# Mutating an antibody Fv against a cupin barrel protein

The target is a cupin superfamily barrel domain protein from Negativicutes.

Target (residues unprefixed): MSVFPEIIRHIPQRDYGIEGLTVRVDHTSTGTVYFVSAEKEVHFPEHAHAEQWTIVVSGKCLLTMDGATRTYQQGDTYVIPGNKKHQITLCAGYAEVDYVDDPCDGEA

Starting Fv (residues prefixed H: or L:, numbered sequentially along each chain): VH: EVQLVQSGAEVKKPGSSVKVSCKASGYTSKYYFMHWVRQAPGQGLEWIGEIDAVDGEAKYNQKFKDRATLTVDKSTSTAYMELSSLRSEDTAVYYCARDVSYGLFIVITVWGQGTLVTVSS VL: DIQMTQSPSSVSASVGDRVTITCKASQSISGYLAWYQQKPGKSPKLLIYKFLGLASGVPSRFSDSGSGTDFTLTISSLQPEDFATYFCQQDYNGTYTFGGGTKVEIK

Co-folded model of the target and the binder:
């Protein structure tokens, strides 16, 4: 059963071509909301974007930033500063909600 | 939509310097890296470096690090690339290009129109 | 630094043909590769980035494959507007390098 309720599961997905990863994206007038879940371990390359606030809904992730790796798990929140390069690994069974301070994040 | 408009073509003598500007217009996030890439006539693309639009820190291709200087003026949304000690082989079209965050990834997606720099005696 | 070797340097094909372009990295880059199209006198245009799929407005006849050191761009049914030069680009380890380009000519 998905950790996200039905009203979130209707939000359009963005396909990243990564097996086990589900990402739903909702653009608002002030920022972009991401609903992310991973059935399998997912390792992302180093990247950066507008400031991001995150709450971990289930499971755990490993965030590497400024040369240090930290584990965040259910109930934890964290902030990634704007334009800060970072790397993240999502463990199997992971879910999070992100708010990114750019209403057009990822749009051309 | 974001557009990048570069300064006009330049003709330079060997040994001199050139400074190319790149002004962003339209909606743009303040969180990006500006890349500079050149293309010699009939040749491929060559990455010169990138600059963090927030803190002004630049990273350079090893080939150019002694001659290239990247700067950004946040108040005017304008990036600059200066190349010194010009040689004839520096004749190329110089592009600015900015990345776009796709949530979890950065990819170069928006390019300026290019600036032809010709180095000849 | 990672070198990108692109082949062929040029290809001549008919409308409707399948065209395949390859890039080889000098070391593994774990699939962090983009493809660009450049028409004469124009700046490059993003076609595909591995983790994003097709860029906005890019027709579905464009696709990519590969991993590690070997990467492929495929145009499944060549159209007249696909006459252009194509470049691969890597950004592994925060440095950026481009392949030498492949010119696609329509017969």
């Amino acid at each position: 059963m998905s950790v996200f309720p039905e009203i979130i599961r209707h939000i359009p997905q963005r396909d990243y071509g990564i097996e086990g990863l589900t990402v739903r994206v909702d653009h608002t007038s002030t920022g972009t909301v991401y609903f992310v879940s991973a059935e399998k371990e997912v390792h992302f390359p180093e990247h950066a974007h507008a400031e991001q606030w995150t709450i971990v809904v289930s499971g755990k992730c490993l965030l590497t930033m400024d040369g240090a790796t930290r584990t965040y798990q259910q109930g934890d929140t964290y902030v990634i500063p704007g334009n800060k390069k970072h790397q993240i690994t999502l463990c199997a069974g992971y879910a999070e909600v992100d708010y990114v301070d750019d209403p057009c994040d990822g749009e051309a | 939509e974001v557009q990048l408009v570069q300064s006009g073509a330049e003709v330079k003598k060997p040994g001199s310097s050139v400074k190319v500007s790149c002004k962003a217009s339209g909606y743009t996030s303040k969180y990006y890296f500006m890349h500079w890439v050149r293309q010699a006539p009939g040749q491929g693309l060559e990455w010169i470096g990138e600059i963090d639009a927030v803190d002004g820190e630049a990273k350079y291709n090893q080939k150019f690090k002694d001659r290239a200087t990247l700067t950004v003026d946040k108040s005017t949304s304008t990036a600059y690339m200066e190349l010194s000690s010009l040689r004839s082989e520096d004749t190329a079209v110089y592009y600015c290009a900015r990345d776009v965050s796709y949530g979890l990834f950065i990819v170069i997606t928006v390019w300026g129109q290019g600036t032809l720099v010709t180095v000849s005696s | 630094d990672i070198q990108m070797t692109q082949s062929p340097s040029s290809v001549s094909a008919s409308v409707g043909d399948r065209v395949t372009i390859t890039c080889k990295a000098s070391q593994s880059i774990s699939g962090y590769l983009a493809w660009y199209q450049q028409k004469p006198g124009k700046s490059p245009k993003l076609l595909i980035y591995k983790f994003l799929g097709l860029a906005s407005g890019v027709p579905s006849r464009f696709s990519d494959s590969g991993s590690g050191t070997d990467f492929t761009l495929t145009i499944s049914s060549l159209q007249p507007e696909d006459f252009a030069t194509y470049f691969c680009q890597q950004d592994y380890n925060g440095t950026y390098t481009f392949g030498g380009g492949t010119k696609v000519e329509i017969k």

All structures and binding changes here come from a computational model, not from measurement.

## Design 1: H:V100L

How would you rate H:V100L: helps, hurts, or neutral?

Prediction: Neutral. In CDR-H3, H:V100 only grazes target E107, while the longer leucine rests against A108. Touching the very end of the target seems to be worth little, and the starting Fv remains the working design.

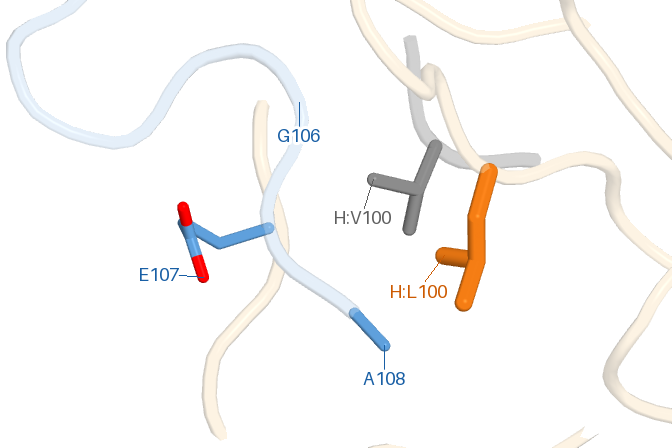
H:V100L near G106, E107 and A108, with the old side chain gray, the new one orange and target residues blue. These views use one predicted model apiece and draw its polar contacts as dashes; the discussion ignores those that don't recur across predictions.

## Design 2: H:Y32R and H:S101Y

Is complex formation favoured or disfavoured by H:Y32R with H:S101Y?

Prediction: Strongly disfavoured. Beforehand, the H:Y32 backbone in CDR-H1 hydrogen-bonds to N83, and H:S101 in CDR-H3 brushes A48, H49, D105 and G106. The variant cannot be placed reliably on the target, so contacts do not explain the loss, and neither mutation can be blamed alone.

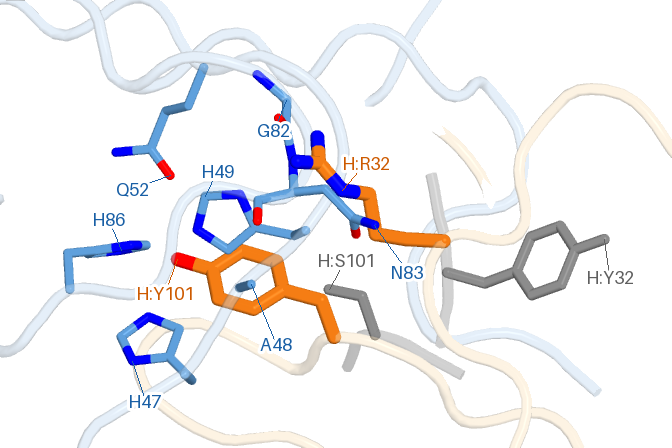
H:S101Y and H:Y32R laid onto the earlier design's pose, near A48, H49 and N83.

## Design 3: H:L104F

Does H:L104F make this Fv a weaker binder?

Prediction: Not weaker; stronger, in fact. The leucine side chain in CDR-H3 packs only against F44. Phenylalanine keeps that contact and the backbone hydrogen bond to H47, and also reaches Y16, V23, V36 and I88. The ring probably fills this hydrophobic pocket more completely, and it joins the working design.

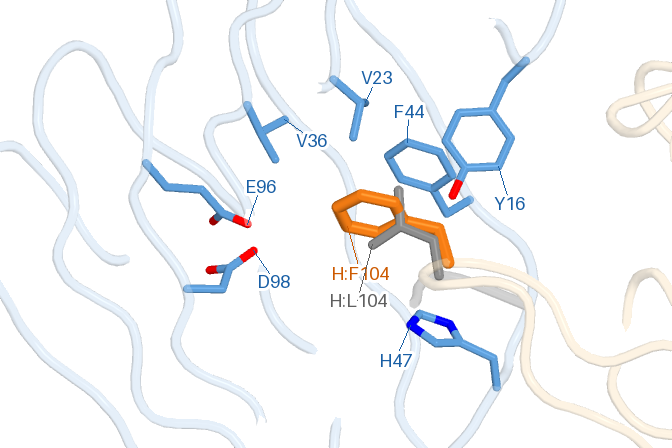
H:L104F among Y16, V23, V36, F44 and H47.

## Design 4: H:V100A, H:F104L and L:Y32F

With H:V100A, H:F104L and L:Y32F, does the Fv bind less or more avidly than the working design?

Prediction: Less avidly. H:A100 has no stable contact, and H:L104 retains only F44. In CDR-L1, L:F32 lies against F44 and P45 but lacks the hydroxyl for tyrosine's bond to the H43 backbone. Design 3 suggests that the emptier pocket accounts for part of the loss.

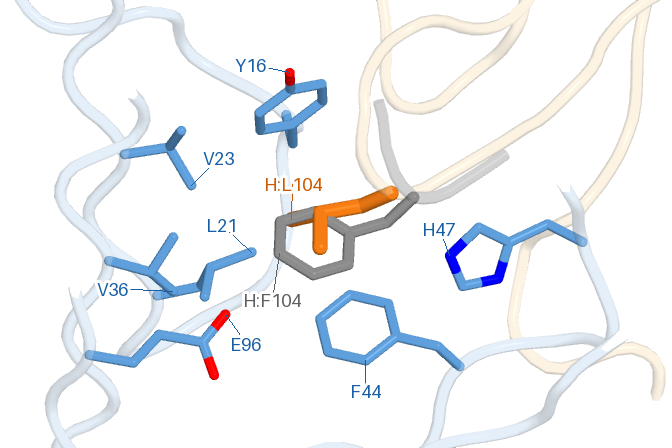
H:F104L among Y16, V23, V36 and F44.

## Design 5: H:F33T and H:I106W

Does pairing H:F33T with H:I106W help, hurt, or make no difference?

Prediction: It hurts. H:F33 in CDR-H1 covers A48, N83 and K85, and threonine holds none of them. H:W106 keeps isoleucine's H47 contact and adds A48 and K85, but the H:E50 salt bridge to K85 and the H:Y32 bond to N83 disappear. The new contacts apparently fail to compensate.

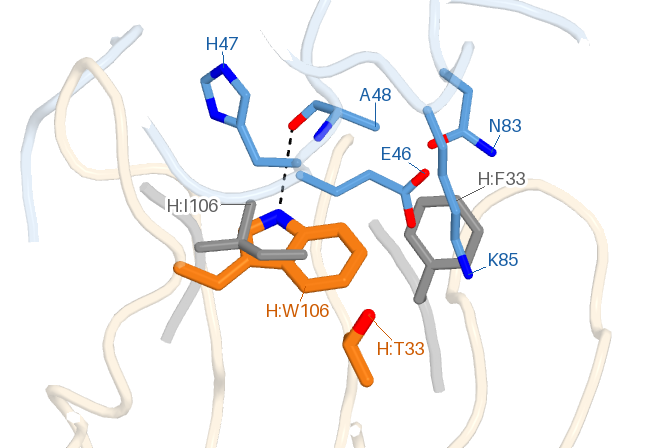
H:I106W and H:F33T near H47, A48, N83 and K85.

## Design 6: H:F104Y

Does H:F104Y favour or disfavour complex formation?

Prediction: Neither; formation is about unchanged. Tyrosine adds a hydrogen bond to E96 and keeps F44 and I88, but gives up Y16, V23 and V36. The polar gain may offset the lost packing. The working design keeps phenylalanine.

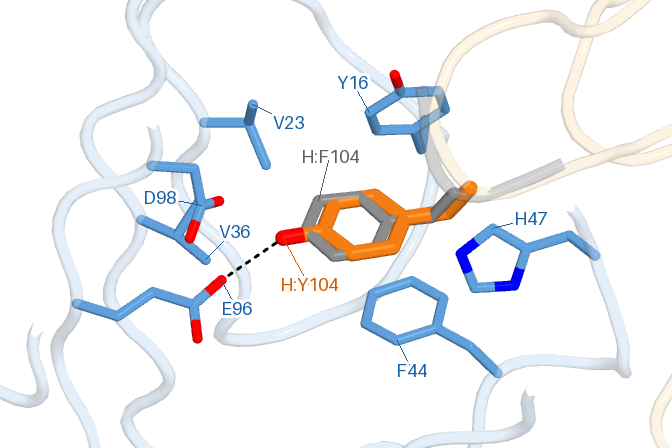
H:F104Y near V36, F44, H47 and E96.

## Design 7: H:D52N and L:G94S

Might H:D52N with L:G94S make a weaker binder?

Prediction: No, a stronger one. In CDR-H2, asparagine preserves aspartate's contacts with N83 and adds a bond to its backbone, plausibly because an amide can donate hydrogen bonds. In CDR-L3, serine bonds to E46, which glycine hardly reaches. Their separate shares are unknown, and both are carried forward.

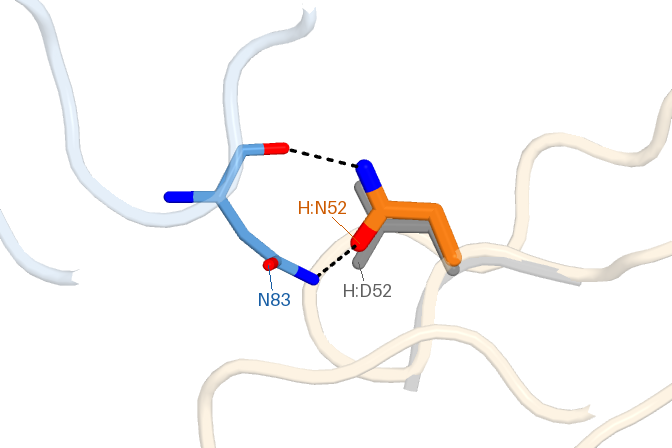
H:D52N beside N83.

## Design 8: H:V54N

Does the H:V54N variant bind less or more avidly than the working design?

Prediction: Less avidly. H:V54 in CDR-H2 sits against N83, whereas asparagine only skims it. Although N83 is polar, this position seems to contribute through nonpolar packing.

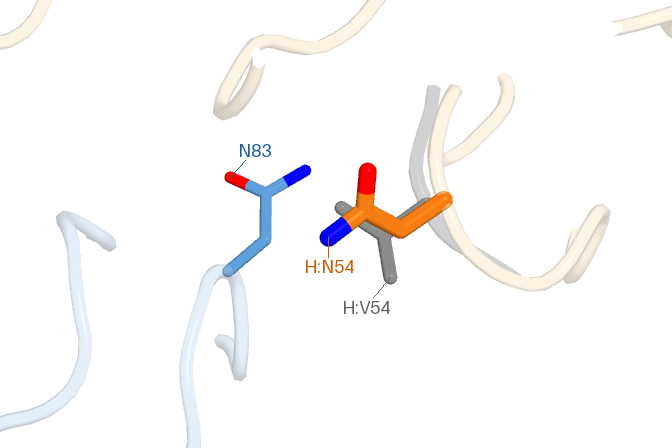
H:V54N beside N83.

## Design 9: H:F33E

How would you rate H:F33E: helps, hurts, or neutral?

Prediction: It hurts greatly. Glutamate forms a salt bridge with K85 but surrenders the ring's packing against A48, N83 and K85. H:Y32 and H:N52 also each lose a hydrogen bond to N83. A charge pair appears to be a poor substitute for the ring.

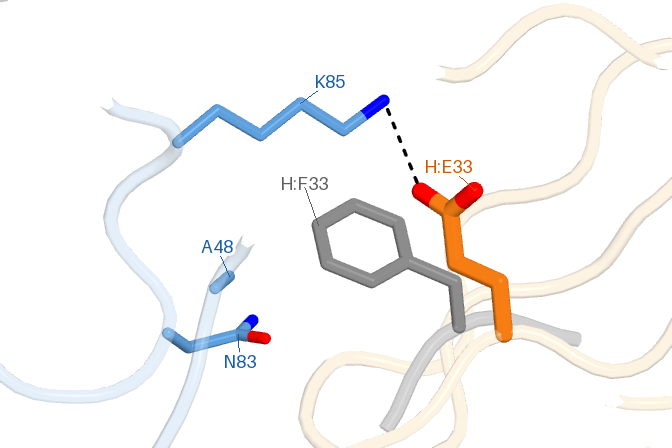
H:F33E near A48, N83 and K85.

## Design 10: H:F104L, L:S94G and L:T95L

Is complex formation favoured or disfavoured by H:F104L, L:S94G and L:T95L together?

Prediction: Strongly disfavoured. Leucine in the pocket again keeps only F44, and L:G94 loses the E46 hydrogen bond. Neither L:T95 nor L:L95 makes a lasting contact. Weakening two sites at once may explain the drop, though an indirect effect of L:T95L is possible.

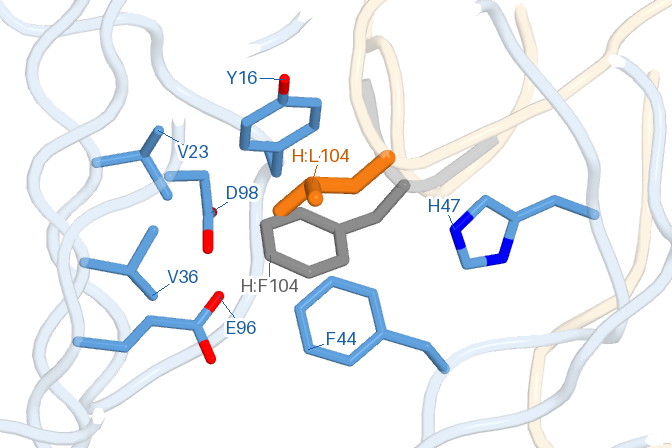
H:F104L among Y16, V36, F44 and H47.

## Design 11: H:F33L

Can you tell whether H:F33L makes a weaker binder?

Prediction: Yes, a weaker binder. Leucine still meets K85 but no longer spans A48 and N83. Hydrophobic character alone seems insufficient here, and the flat face of phenylalanine probably matters.

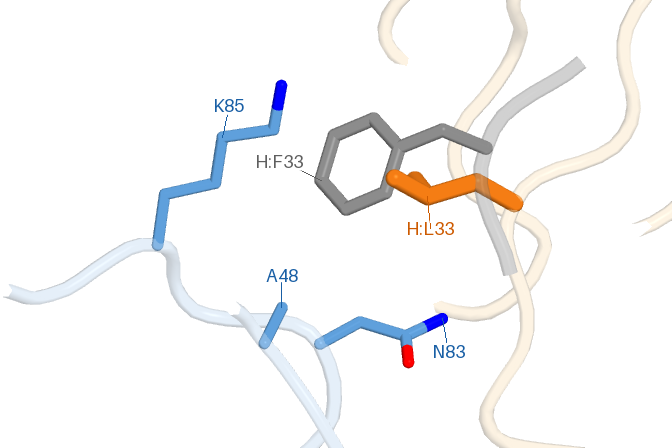
H:F33L near A48, N83 and K85.

## Design 12: H:Y102D

Would the H:Y102D variant bind less or more avidly than the working design?

Prediction: About equally avidly. The CDR-H3 tyrosine leans on G106 and A108 and bonds through its backbone to Y16. Aspartate still engages Y16 and forms a salt bridge and a backbone bond with R14. Meanwhile H:N52 loses part of its hold on N83 and H:I106 leaves H47, so the changes may cancel. Tyrosine stays.

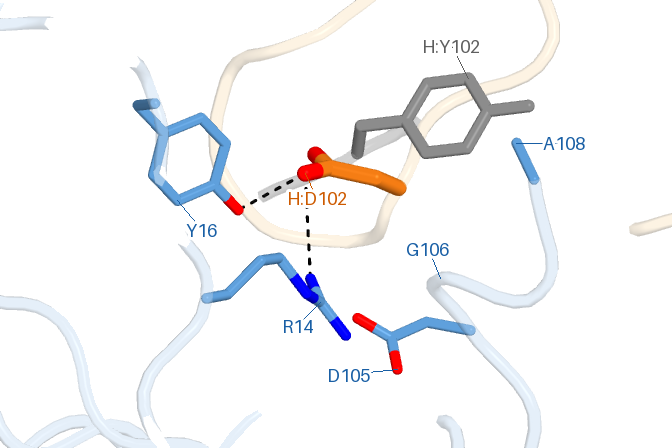
H:Y102D near R14, Y16, G106 and A108.

## Design 13: H:V100K, H:I106S and L:F51V

Taken together, do H:V100K, H:I106S and L:F51V help, hurt, or make no difference?

Prediction: They help. Lysine reaches farther than valine, lying along E107 and bonding to the backbone of target C104. H:S106 gives up the H47 contact, and L:V51 in CDR-L2 loses the packing against Y16 and I18. Only lysine visibly gains, but no variant isolates its effect. All three enter the working design.

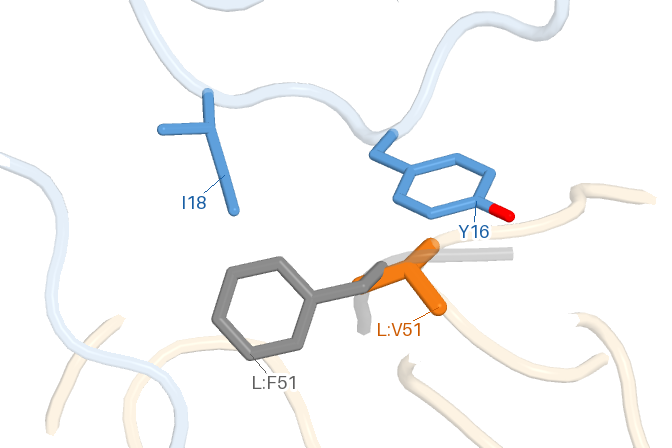
L:F51V near Y16 and I18.

## Design 14: L:N93K

Is complex formation favoured or disfavoured by L:N93K?

Prediction: Neither; it is essentially unaffected. L:N93 in CDR-L3 touches P45 and bonds to the E46 backbone, and lysine does neither. New packing elsewhere, against I18 and Y34, may make up the difference. The working design keeps asparagine.

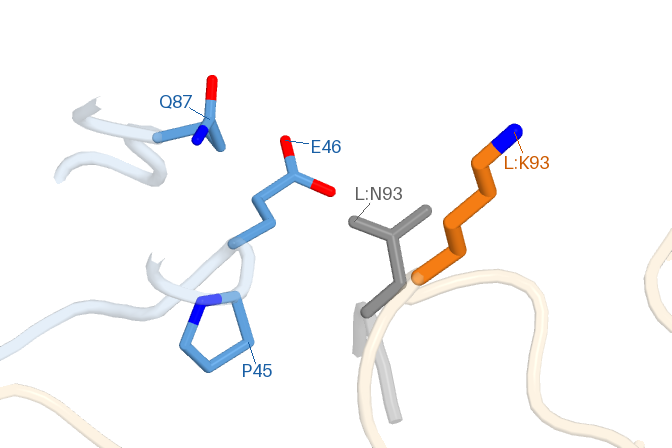
L:N93K near P45, E46 and Q87.

## Design 15: H:N52V, H:S101L and H:Y102M

Do H:N52V, H:S101L and H:Y102M make this Fv a weaker binder?

Prediction: Yes, a much weaker one. H:V52 still touches N83 and H:L101 still touches H49, but these positions lose their hydrogen bonds to N83, D105 and G106. H:M102 loses the backbone bond to Y16. Removing so much polar bonding is the likely cause, though the blame cannot be divided.

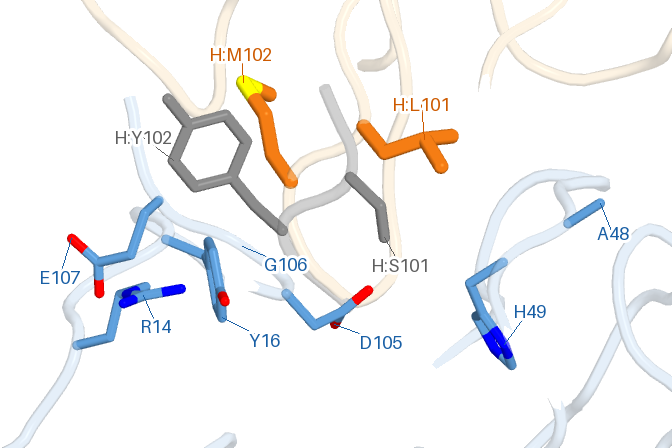
H:S101L and H:Y102M near Y16, H49, D105 and G106.

## Design 16: H:S101Y

Does the H:S101Y variant bind less or more avidly than the working design?

Prediction: More avidly. Tyrosine keeps serine's H49 contact and backbone bond to G106, and trades the D105 bond for packing against A48 and a hydrogen bond to N83. H:Y31 also gains a bond to target D101. The long ring seems to bridge two target loops, and it is carried forward. This casts suspicion on H:Y32R in design 2, although the surrounding sequence has since changed.

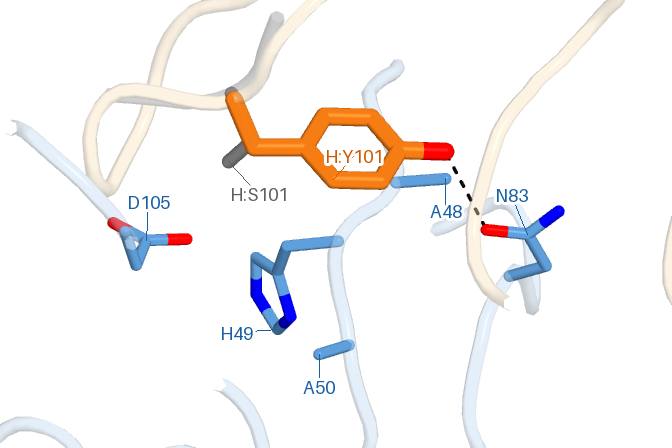
H:S101Y near A48, H49, N83 and D105.

## Design 17: H:F33W and H:Y101K

How would you rate H:F33W with H:Y101K: helps, hurts, or neutral?

Prediction: The pair hurts greatly. Tryptophan retains only K85 among phenylalanine's partners. Lysine bonds to the backbones of A48 and G106 but loses tyrosine's packing and its N83 bond. Both positions let go of N83, as does H:Y32, which probably contributes to the loss.

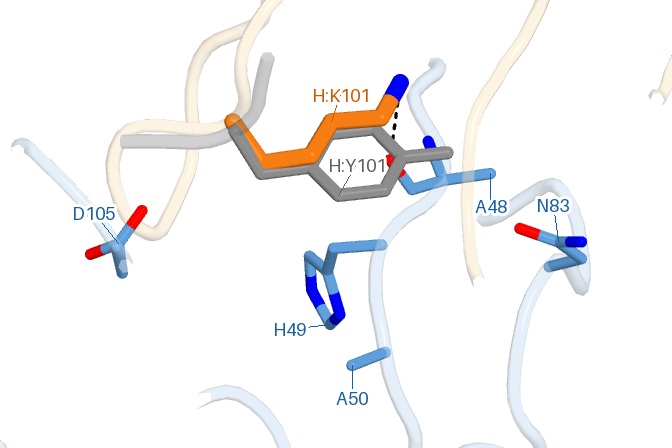
H:Y101K near A48, H49, N83 and D105.

## Design 18: H:V54I and L:Y92N

Do H:V54I and L:Y92N favour or disfavour complex formation?

Prediction: They strongly disfavour it. Isoleucine meets N83 as valine does, while asparagine in CDR-L3 loses tyrosine's contact with P45. H:Y31 also leaves target D101, and H:F33 leaves A48. Aromatic rings stack well on proline, so L:Y92N is a plausible cause, but the extra bulk of H:I54 may matter too.

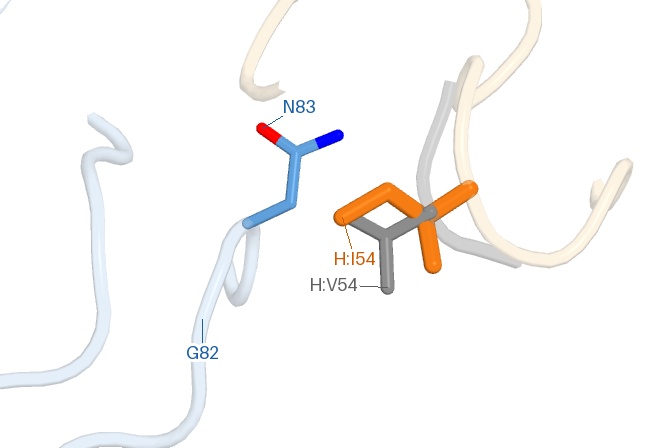
H:V54I near G82 and N83.

## The final design and what the target wants

Design 16 is the best overall and is predicted to bind far better than the start, with a confidently modelled interface. It carries H:D52N, H:V100K, H:S101Y, H:L104F, H:I106S, L:F51V and L:G94S.

Final Fv: VH: EVQLVQSGAEVKKPGSSVKVSCKASGYTSKYYFMHWVRQAPGQGLEWIGEINAVDGEAKYNQKFKDRATLTVDKSTSTAYMELSSLRSEDTAVYYCARDKYYGFFSVITVWGQGTLVTVSS VL: DIQMTQSPSSVSASVGDRVTITCKASQSISGYLAWYQQKPGKSPKLLIYKVLGLASGVPSRFSDSGSGTDFTLTISSLQPEDFATYFCQQDYNSTYTFGGGTKVEIK

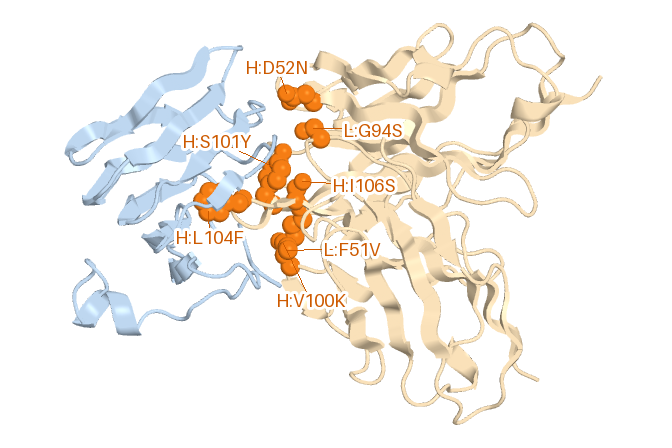
The whole final complex, with the target pale blue, the binder pale orange and side chains that differ from the start as orange spheres.

The predictions favour an aromatic ring at H:104, in the pocket lined by the strand residues V36, F44 and I88. Phenylalanine and tyrosine fare similarly, and leucine falls short.

Around target N83 and K85, they favour packing combined with hydrogen bonds: phenylalanine at H:33, valine at H:54 and tyrosine at H:101, with H:E50 pairing with K85. Asparagine at H:52 and serine at L:94, which bond to N83 and E46 respectively, are favoured as a pair. Lysine at H:100 is supported only together with H:S106 and L:V51. In the final model, L:Y32 and L:Y92 cover P45, while H:F105 and L:L52 cover Y16.

The predictions argue against replacing H:F33, since every variant that does so fares worse, and against combinations that strip hydrogen bonds from H:52, H:101 and H:102 or remove the L:92 ring. A new salt bridge or hydrogen bond is no guarantee of improvement when it displaces existing packing.